Substitutions in a minibinder against a cytochrome c domain-containing protein

The target is a cytochrome c domain-containing protein from Gammaproteobacteria.

Target sequence: MNRLVMFLMLATLLSACGSGEQDTAQKSPPVTADLRRSSDVATVQKGFRLYQENCATCHGSEGQGAPNWQQVGADGKYPPPPLNGTGHAWHHPQAALVRTIKHGTVAIGGKMPALGEKLDDEEIAAVITWFQSRWPDELYQAWARMDRQSRQN

Starting binder sequence: MSKTVRELFEEALRENPDHEGIRQFYEVYLVAVKVVGYPPDLPADQELYGRDIAEQIEQILKQ

Structure prediction before any mutation:
């Protein structure tokens, strides 16, 4: 019995241009669109790979979260929320996002594991950079202003 | 009985009209309502999201 589902990244998602257009994901088509602010193409690609290796199993390959993420599960805990902007990641500045990824939420009653022994701060920042690239641009820009403000106070 | 998240933001800004941190956080909230359909009248004591915003507002005001 092999439950090792090797979801190799086989998504040869070429083509089918006629559908799925005009989505929020469509609005960040060039990898460079969000890089003008904080990172280059290499950083976004690094974040993508680290995300797929460390986050996607729980948060979805596109940051969409678990299917029933808004409802407490049978274990009394919330499932992994979206990281693509439709959850609550935008509530917090980057320092808080780094702290959550580094330490997890088990100690405070959640079920996200601590990733700080696997990922250093630069790698965690790259993961954040990638999943924020999925956010609508207007949401990211407003968040970035809040984040900059939090660093001055 | 419970205040909504929106009412908490408005109250915080009414009591602290020049607080830049709260104003920037409120702007993010308003944008999220607009562009990702975040529920605008979420109760502030709603366990997962309302309370998270309420706690963040409190933390910002303490700084």
């Amino acid at each position: 019995m092999n439950r090792l589902v090797m979801f190799l990244m086989l998504a040869t998602l070429l083509s089918a241009c006629g559908s799925g257009e005009q989505d929020t994901a469509q609005k960040s088509p060039p990898v460079t669109a969000d890089l003008r602010r904080s990172s280059d193409v290499a950083t976004v690609q690094k974040g993508f790979r680290l995300y797929q290796e460390n986050c996607a199993t729980c948060h979805g390959s596109e940051g969409q979260g678990a299917p029933n993420w808004q409802q407490v599960g049978a274990d009394g805990k919330y499932p992994p929320p979206p990281l693509n902007g439709t959850g609550h990641a935008w509530h917090h500045p980057q320092a808080a996002l780094v702290r959550t990824i580094k330490h997890g939420t088990v100690a405070i009653g959640g079920k996200m594991p601590a990733l700080g022994e696997k990922l250093d701060d630069e790698e965690i920042a790259a993961v954040i950079t990638w999943f924020q690239s999925r956010w609508p641009d207007e949401l990211y820009q407003a968040w970035a202003r809040m984040d900059r403000q939090s660093r001055q106070n | 009985m419970s205040k909504t998240v929106r009412e908490l933001f408005e109250e915080a800004l009414r009591e602290n009209p020049d607080h830049e941190g709260i104003r920037q956080f409120y702007e993010v909230y308003l944008v999220a309502v607009k562009v990702v359909g975040y529920p605008p009248d979420l109760p502030a004591d709603q366990e997962l999201y309302g309370r998270d915003i309420a706690e963040q507002i409190e933390q910002i005001l303490k700084q």

Every structure and effect described here is a computed prediction rather than a measurement.

1. The L48A mutant shows essentially unchanged predicted binding. Binder L48, in helix 3, rests against target Y78 and H88, whereas alanine reaches only Y78. Binder D52 also stops packing on target H91, and binder Q56 loses its hydrogen bond to target H92. These contacts appear dispensable, and the starting design stays.

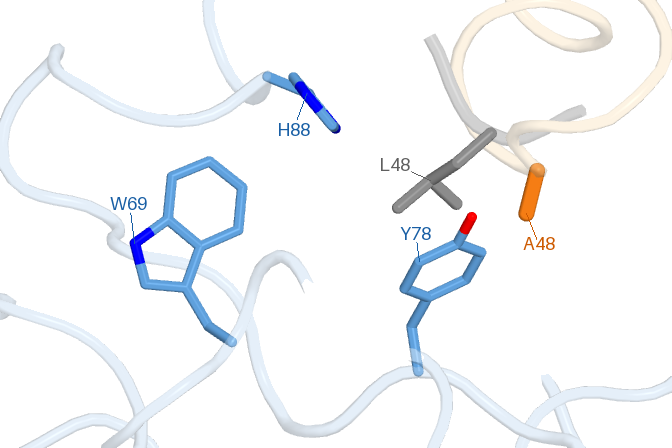
L48A beside target W69, Y78 and H88, with the old side chain gray, the new one orange and target residues blue. In every panel, a dashed line is a polar contact in that particular model; the text counts only contacts that most of the models share.

2. E20R, applied to the starting design, yields a binder of about equal predicted affinity. The glutamate in helix 2 lies against target Q149, which arginine only grazes, and binder L48 loses contact with target H88. Charge at position 20 seems to matter little, and E20 stays.

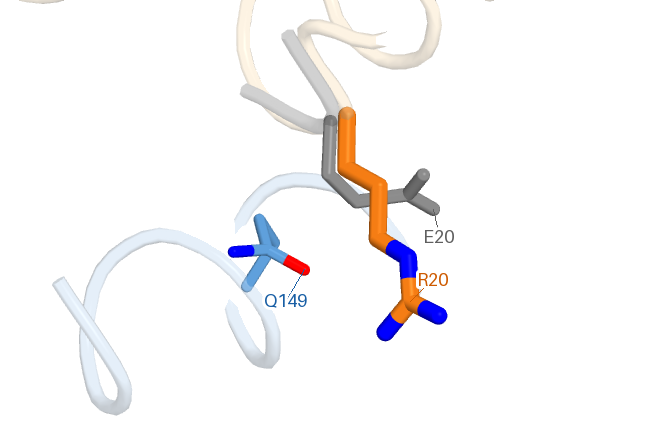
E20R beside target Q149.

3. Y38L probably makes a better binder, according to the prediction. The loop tyrosine packs against target W90 and hydrogen-bonds to target H91. Leucine keeps only the W90 contact, and binder V28, V36 and Y49 lose contact with target W143, P136 and H88, respectively. The losses do not explain the gain, though a compact nonpolar group may fit the tryptophan better. This becomes the best design so far.

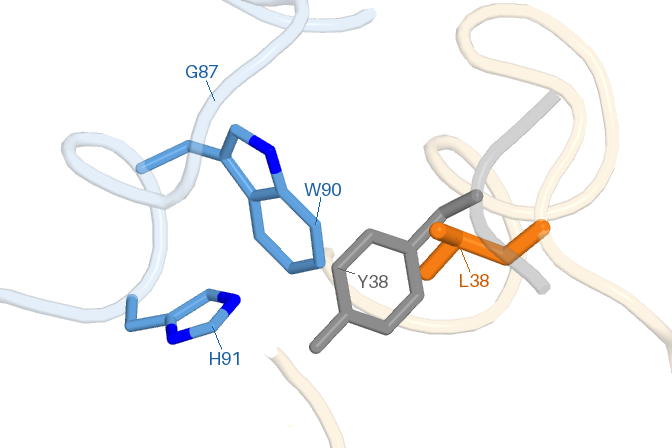
Y38L beside target G87, W90 and H91.

4. If we introduce V31P+V35R, we expect much looser binding. In helix 2, binder V31 touches target E138, L139 and A142, and binder V35 touches target P136. The mutant has no reliably predicted placement. Proline could disrupt the helix and arginine could crowd a nonpolar contact, but their effects cannot be separated. Both valines stay.

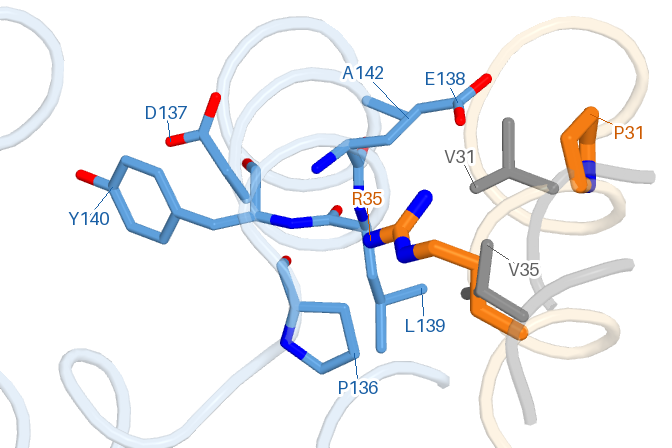
V31P+V35R, laid onto the earlier design's pose, beside target P136, E138, L139 and A142.

5. Modelled engagement of the target by the Q24M+I53G mutant wanes. In helix 2, methionine keeps the glutamine's contacts with target M146 and Q149 and adds R145. In helix 3, glycine gives up most of the isoleucine's contact with target H91, while binder Y49 and D52 gain contacts with target H88. Glycine removes packing and tends to destabilize helices, making it a plausible but unproven cause. Neither substitution is kept.

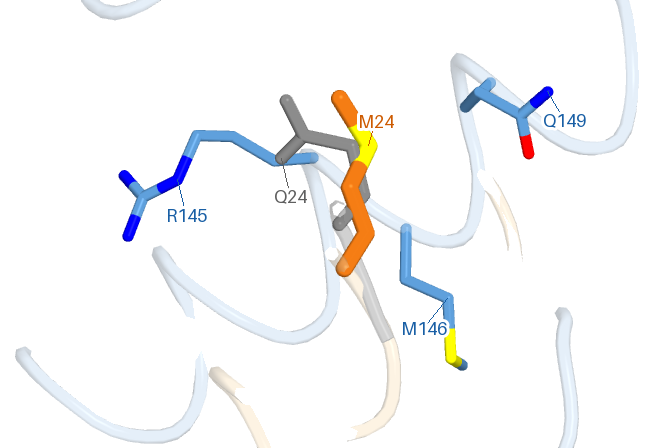
Q24M beside target R145, M146 and Q149.

6. Within the binder, V35L decreases predicted affinity. Valine and leucine both rest on target P136, so the contacts offer no explanation. The longer side chain may fit less comfortably here, and V35 stays.

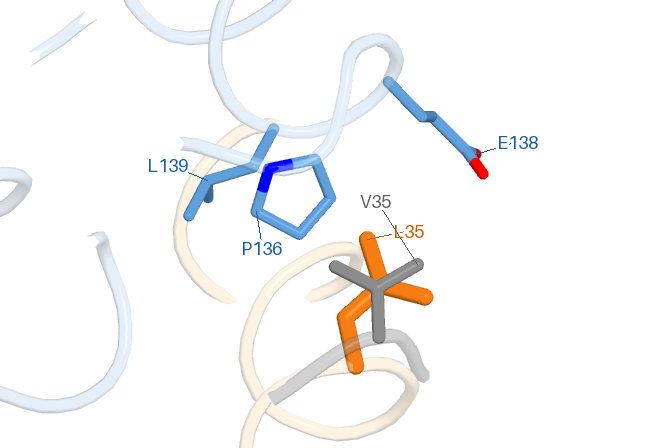
V35L beside target P136, E138 and L139.

7. The Q56N mutant shows little change in predicted binding. The helix 3 glutamine hydrogen-bonds to target H92, whereas the shorter asparagine only brushes H91 and H92. Binder Y49 regains contact with target H88. The hydrogen bond again looks expendable, and the substitution is not adopted.

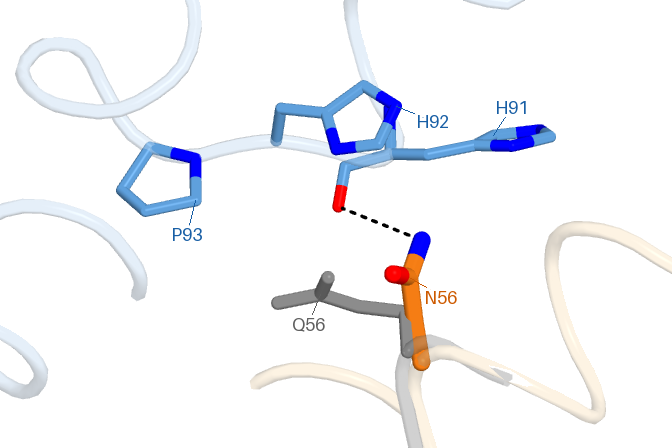
Q56N beside target H91, H92 and P93.

8. Q24L, applied to the best design so far, yields a binder predicted to be tighter. Like methionine earlier, leucine touches target R145 as well as M146 and Q149. A nonpolar, helix-favoring residue plausibly suits M146 and the aliphatic portions of its neighbors. Q24L is carried forward with Y38L.

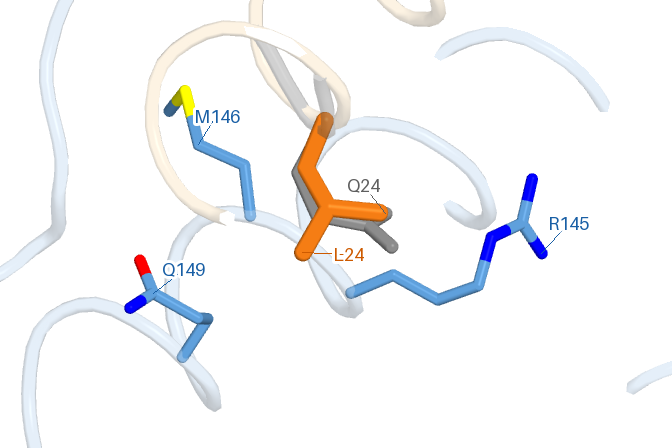
Q24L beside target R145, M146 and Q149.

9. E47F+L48Q is modelled as a probably worse binder. Loop position 47 leaves target Y78 for Q70 and Q71. Binder L48, which in the best design so far touches target W69, Q70, Y78 and H88, gives way to a glutamine that stays on Y78 and hydrogen-bonds to H88 and the backbone of W69 and Q70. Binder Y49 loses its contacts with target T86 and G87 and gains one with Q70. The new hydrogen bonds apparently do not compensate for the rearrangement, and the pair is dropped.

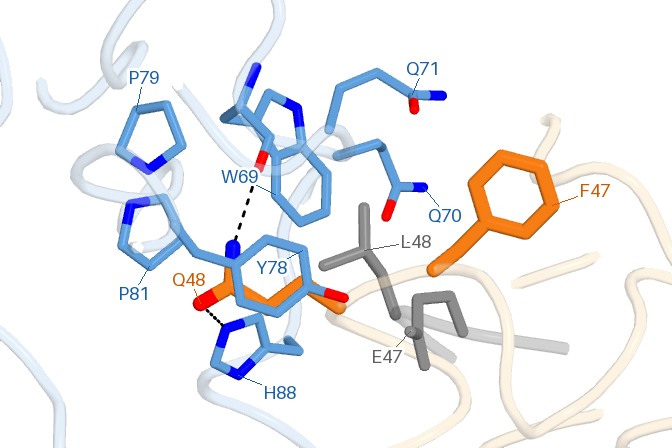
E47F+L48Q beside target W69, Q70, Q71, Y78 and H88.

10. If we introduce A32V+L38T, the prediction is much looser binding. Both original residues pack on target W90. Valine, in helix 2, keeps that contact and adds target L139, while threonine makes no persistent contact. Binder F25 and Y29 now touch W90, and binder L48 and Y49 lose hydrogen bonds to the target. Crowding at 32 or lost nonpolar cover at 38 could be responsible, and neither substitution is kept.

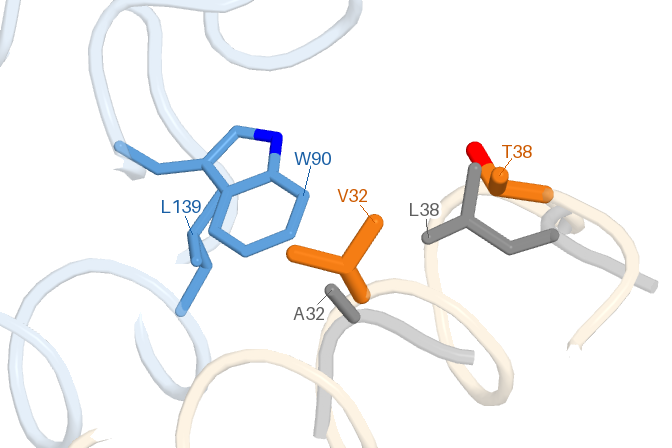
A32V+L38T beside target W90 and L139.

11. Predicted engagement of the target by the I53V mutant falls sharply. Here binder I53 touches target W90 and H91, but valine, one carbon smaller, reaches only H91. Binder L48 loses its backbone hydrogen bond to target H88, while binder Y49 gains one to the backbone of target G87. The site seems to need isoleucine's full nonpolar reach, so I53 stays.

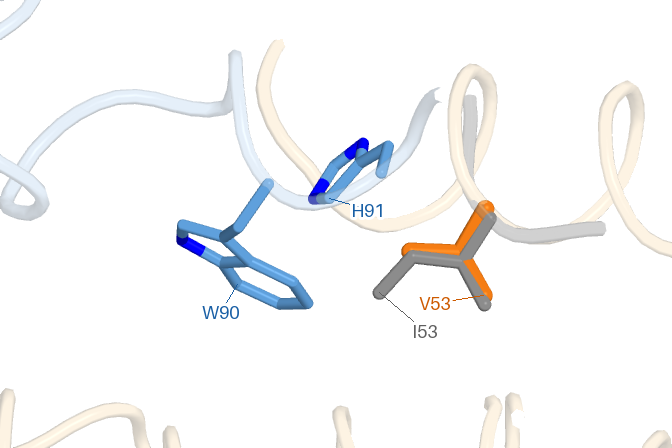
I53V beside target W90 and H91.

12. Within the binder, Q46E+Y49A increases predicted affinity. Loop position 46 makes no lasting target contact as either residue. In helix 3, binder Y49 packs on target W69, G87 and H91 and hydrogen-bonds to the T86 backbone, whereas alanine merely skims H88 and H91. Binder V36 regains target P136, and binder L48 loses its Q70 contact and H88 hydrogen bond. Removing a bulky ring may let the binder settle, or the added charge may help; the contacts do not decide this. Both substitutions enter the best design so far.

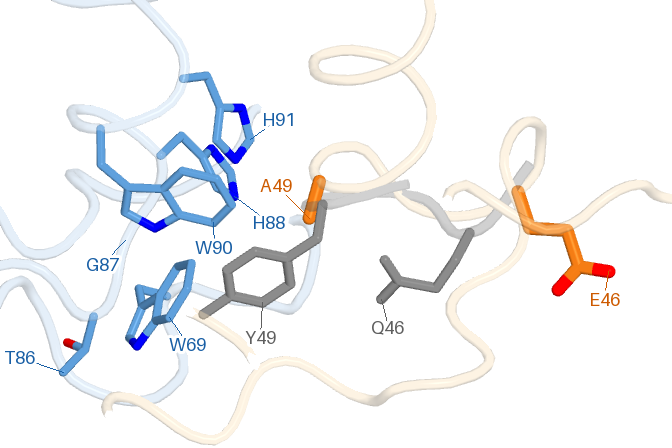
Q46E+Y49A beside target W69, T86, G87, H88, W90 and H91.

13. The F25S mutant shows greatly reduced predicted binding. The helix 2 phenylalanine bridges target H91 and M146, whereas serine scarcely reaches M146. Binder D52 also trades its contacts with target H91 and H92 for a hydrogen bond to H88. The ring probably fills a space that a small polar group cannot, and F25 stays.

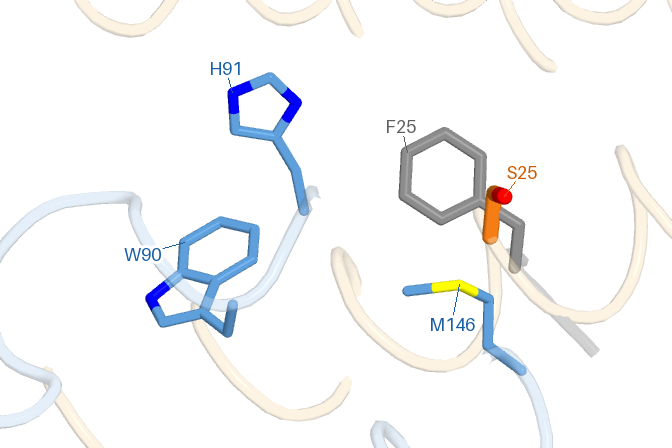
F25S beside target W90, H91 and M146.

14. E20Q yields a binder predicted to match the best design so far. Glutamine rests on target Q149 just as glutamate does. With negative, positive and neutral residues performing alike, position 20 appears permissive, and it is left as glutamate.

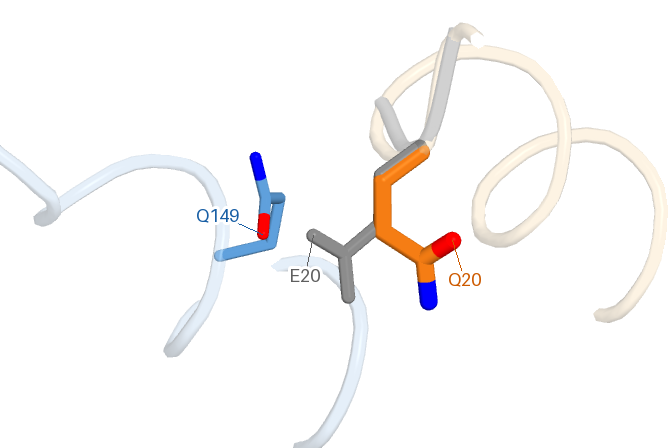
E20Q beside target Q149.

15. L48Q is probably a neutral change in the prediction. Glutamine preserves the leucine's packing on target Y78 and H88. This casts suspicion on E47F in mutant 9, although the binder then still carried Q46 and Y49. L48 stays.

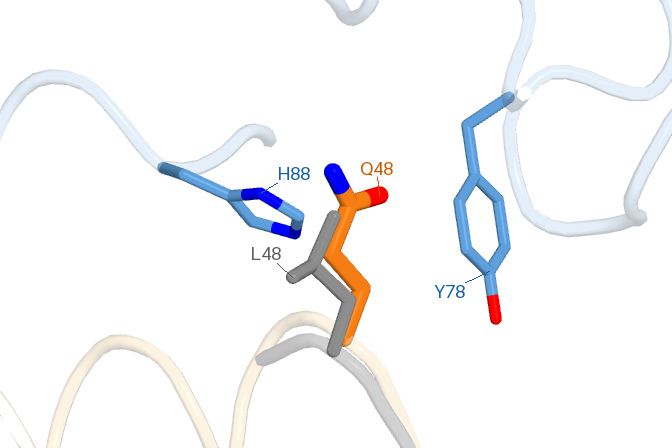
L48Q beside target Y78 and H88.

16. If we introduce I53E, we expect far looser binding. Glutamate keeps the packing on target H91 and adds a hydrogen bond to it. Binder Q56 gains a hydrogen bond to the H91 backbone, while binder D52 loses its bond to target H92. The new bonds probably cannot repay the cost of burying a charge where isoleucine fits, and I53 stays.

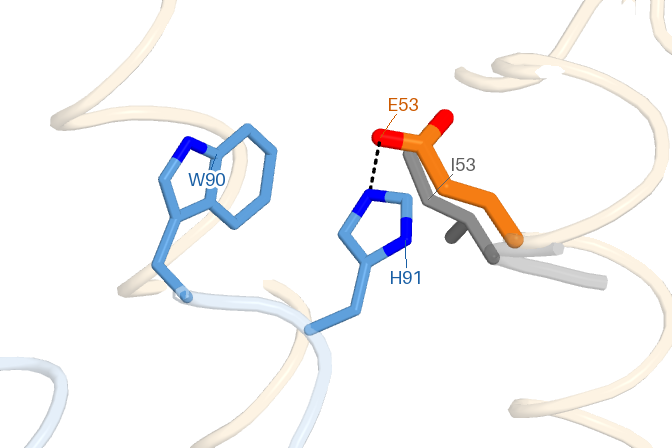
I53E beside target W90 and H91.

17. Computed engagement of the target by the F25Y+V31P mutant drops steeply. Binder F25 had packed on target H91 and M146, and binder V31 on target E138 and L139, but the mutant cannot be placed with confidence. Proline at 31 is shared with mutant 4, which suggests helix disruption, though the tyrosine hydroxyl may also interfere. The pair is dropped.

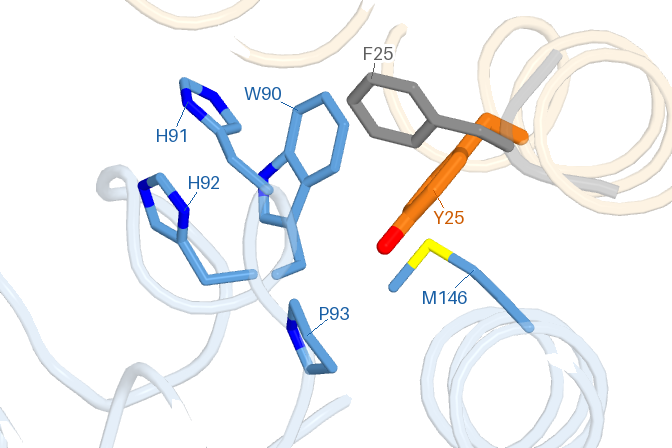
F25Y, laid onto the earlier design's pose, beside target W90, H91, H92, P93 and M146.

18. Within the binder, Y29L+V31H greatly decreases predicted affinity. Binder Y29, in helix 2, only grazes target W90, while binder V31 sits on target E138 and L139. Again no dependable placement emerges. Histidine may be too bulky and polar for this site, or Y29 may support the binder's own fold. Neither substitution is kept.

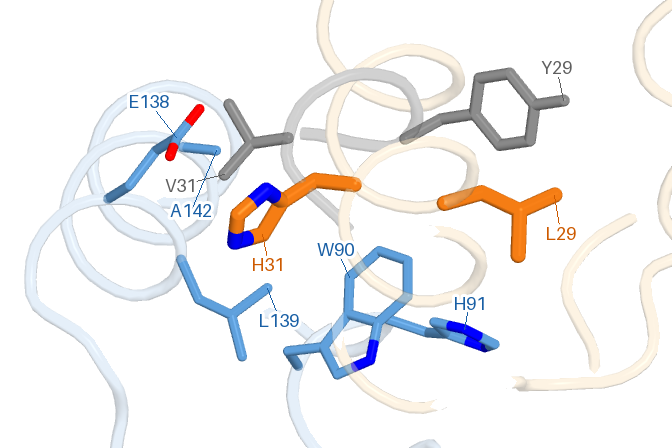
Y29L+V31H beside target W90, H91, E138, L139 and A142.

19. The L48E mutant shows about the same predicted binding. Glutamate retains the leucine's packing on target Y78 and H88 and adds a hydrogen bond to H88, without evident benefit. L48 stays.

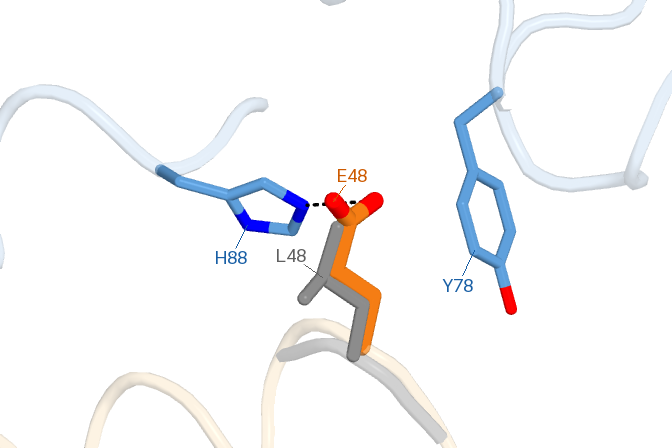
L48E beside target Y78 and H88.

The best design overall is mutant 12, which carries Q24L+Y38L+Q46E+Y49A. Its interface is modelled with confidence, and it is predicted to bind far better than the starting design.

Final binder sequence: MSKTVRELFEEALRENPDHEGIRLFYEVYLVAVKVVGLPPDLPADEELAGRDIAEQIEQILKQ

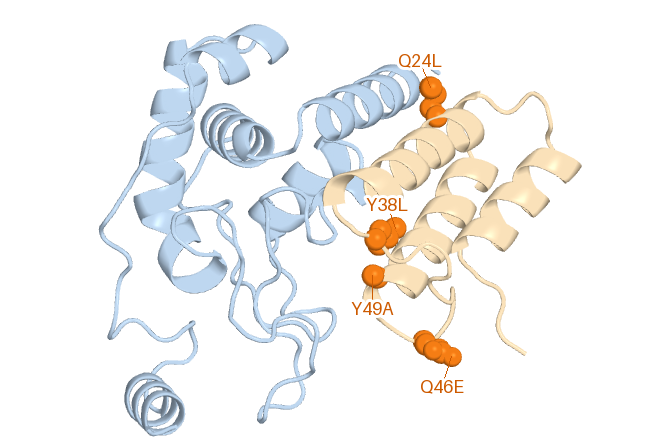
The final complex, with the target pale blue, the binder pale orange and side chains that differ from the start as orange spheres.

The predictions favor close nonpolar packing around target W90, H91 and M146. The clearest requirements are binder F25, whose ring spans H91 and M146, and binder I53 against H91. Leucine is favored at binder position 24, facing target R145, M146 and Q149, and at 38, facing W90. Valine is preferred to leucine at 35, against target P136. Binder V28, V31, A32 and V36 complete the nonpolar face, although none is varied alone. The same caution applies to the salt bridges from binder E27 to target R145 and binder K34 to target E138, and to the hydrogen bonds from binder D52 to target H91 and H92.

Binder positions 20 and 48 accept varied side chains, 56 tolerates a shorter amide, and E46 with A49 is favored as a pair. The predictions argue against a small polar residue at 25 and a smaller or charged one at 53. Proline or histidine at 31 is also best avoided, though each is seen only alongside another substitution. On this target, a well-fitted nonpolar side chain appears to be worth more than an extra hydrogen bond.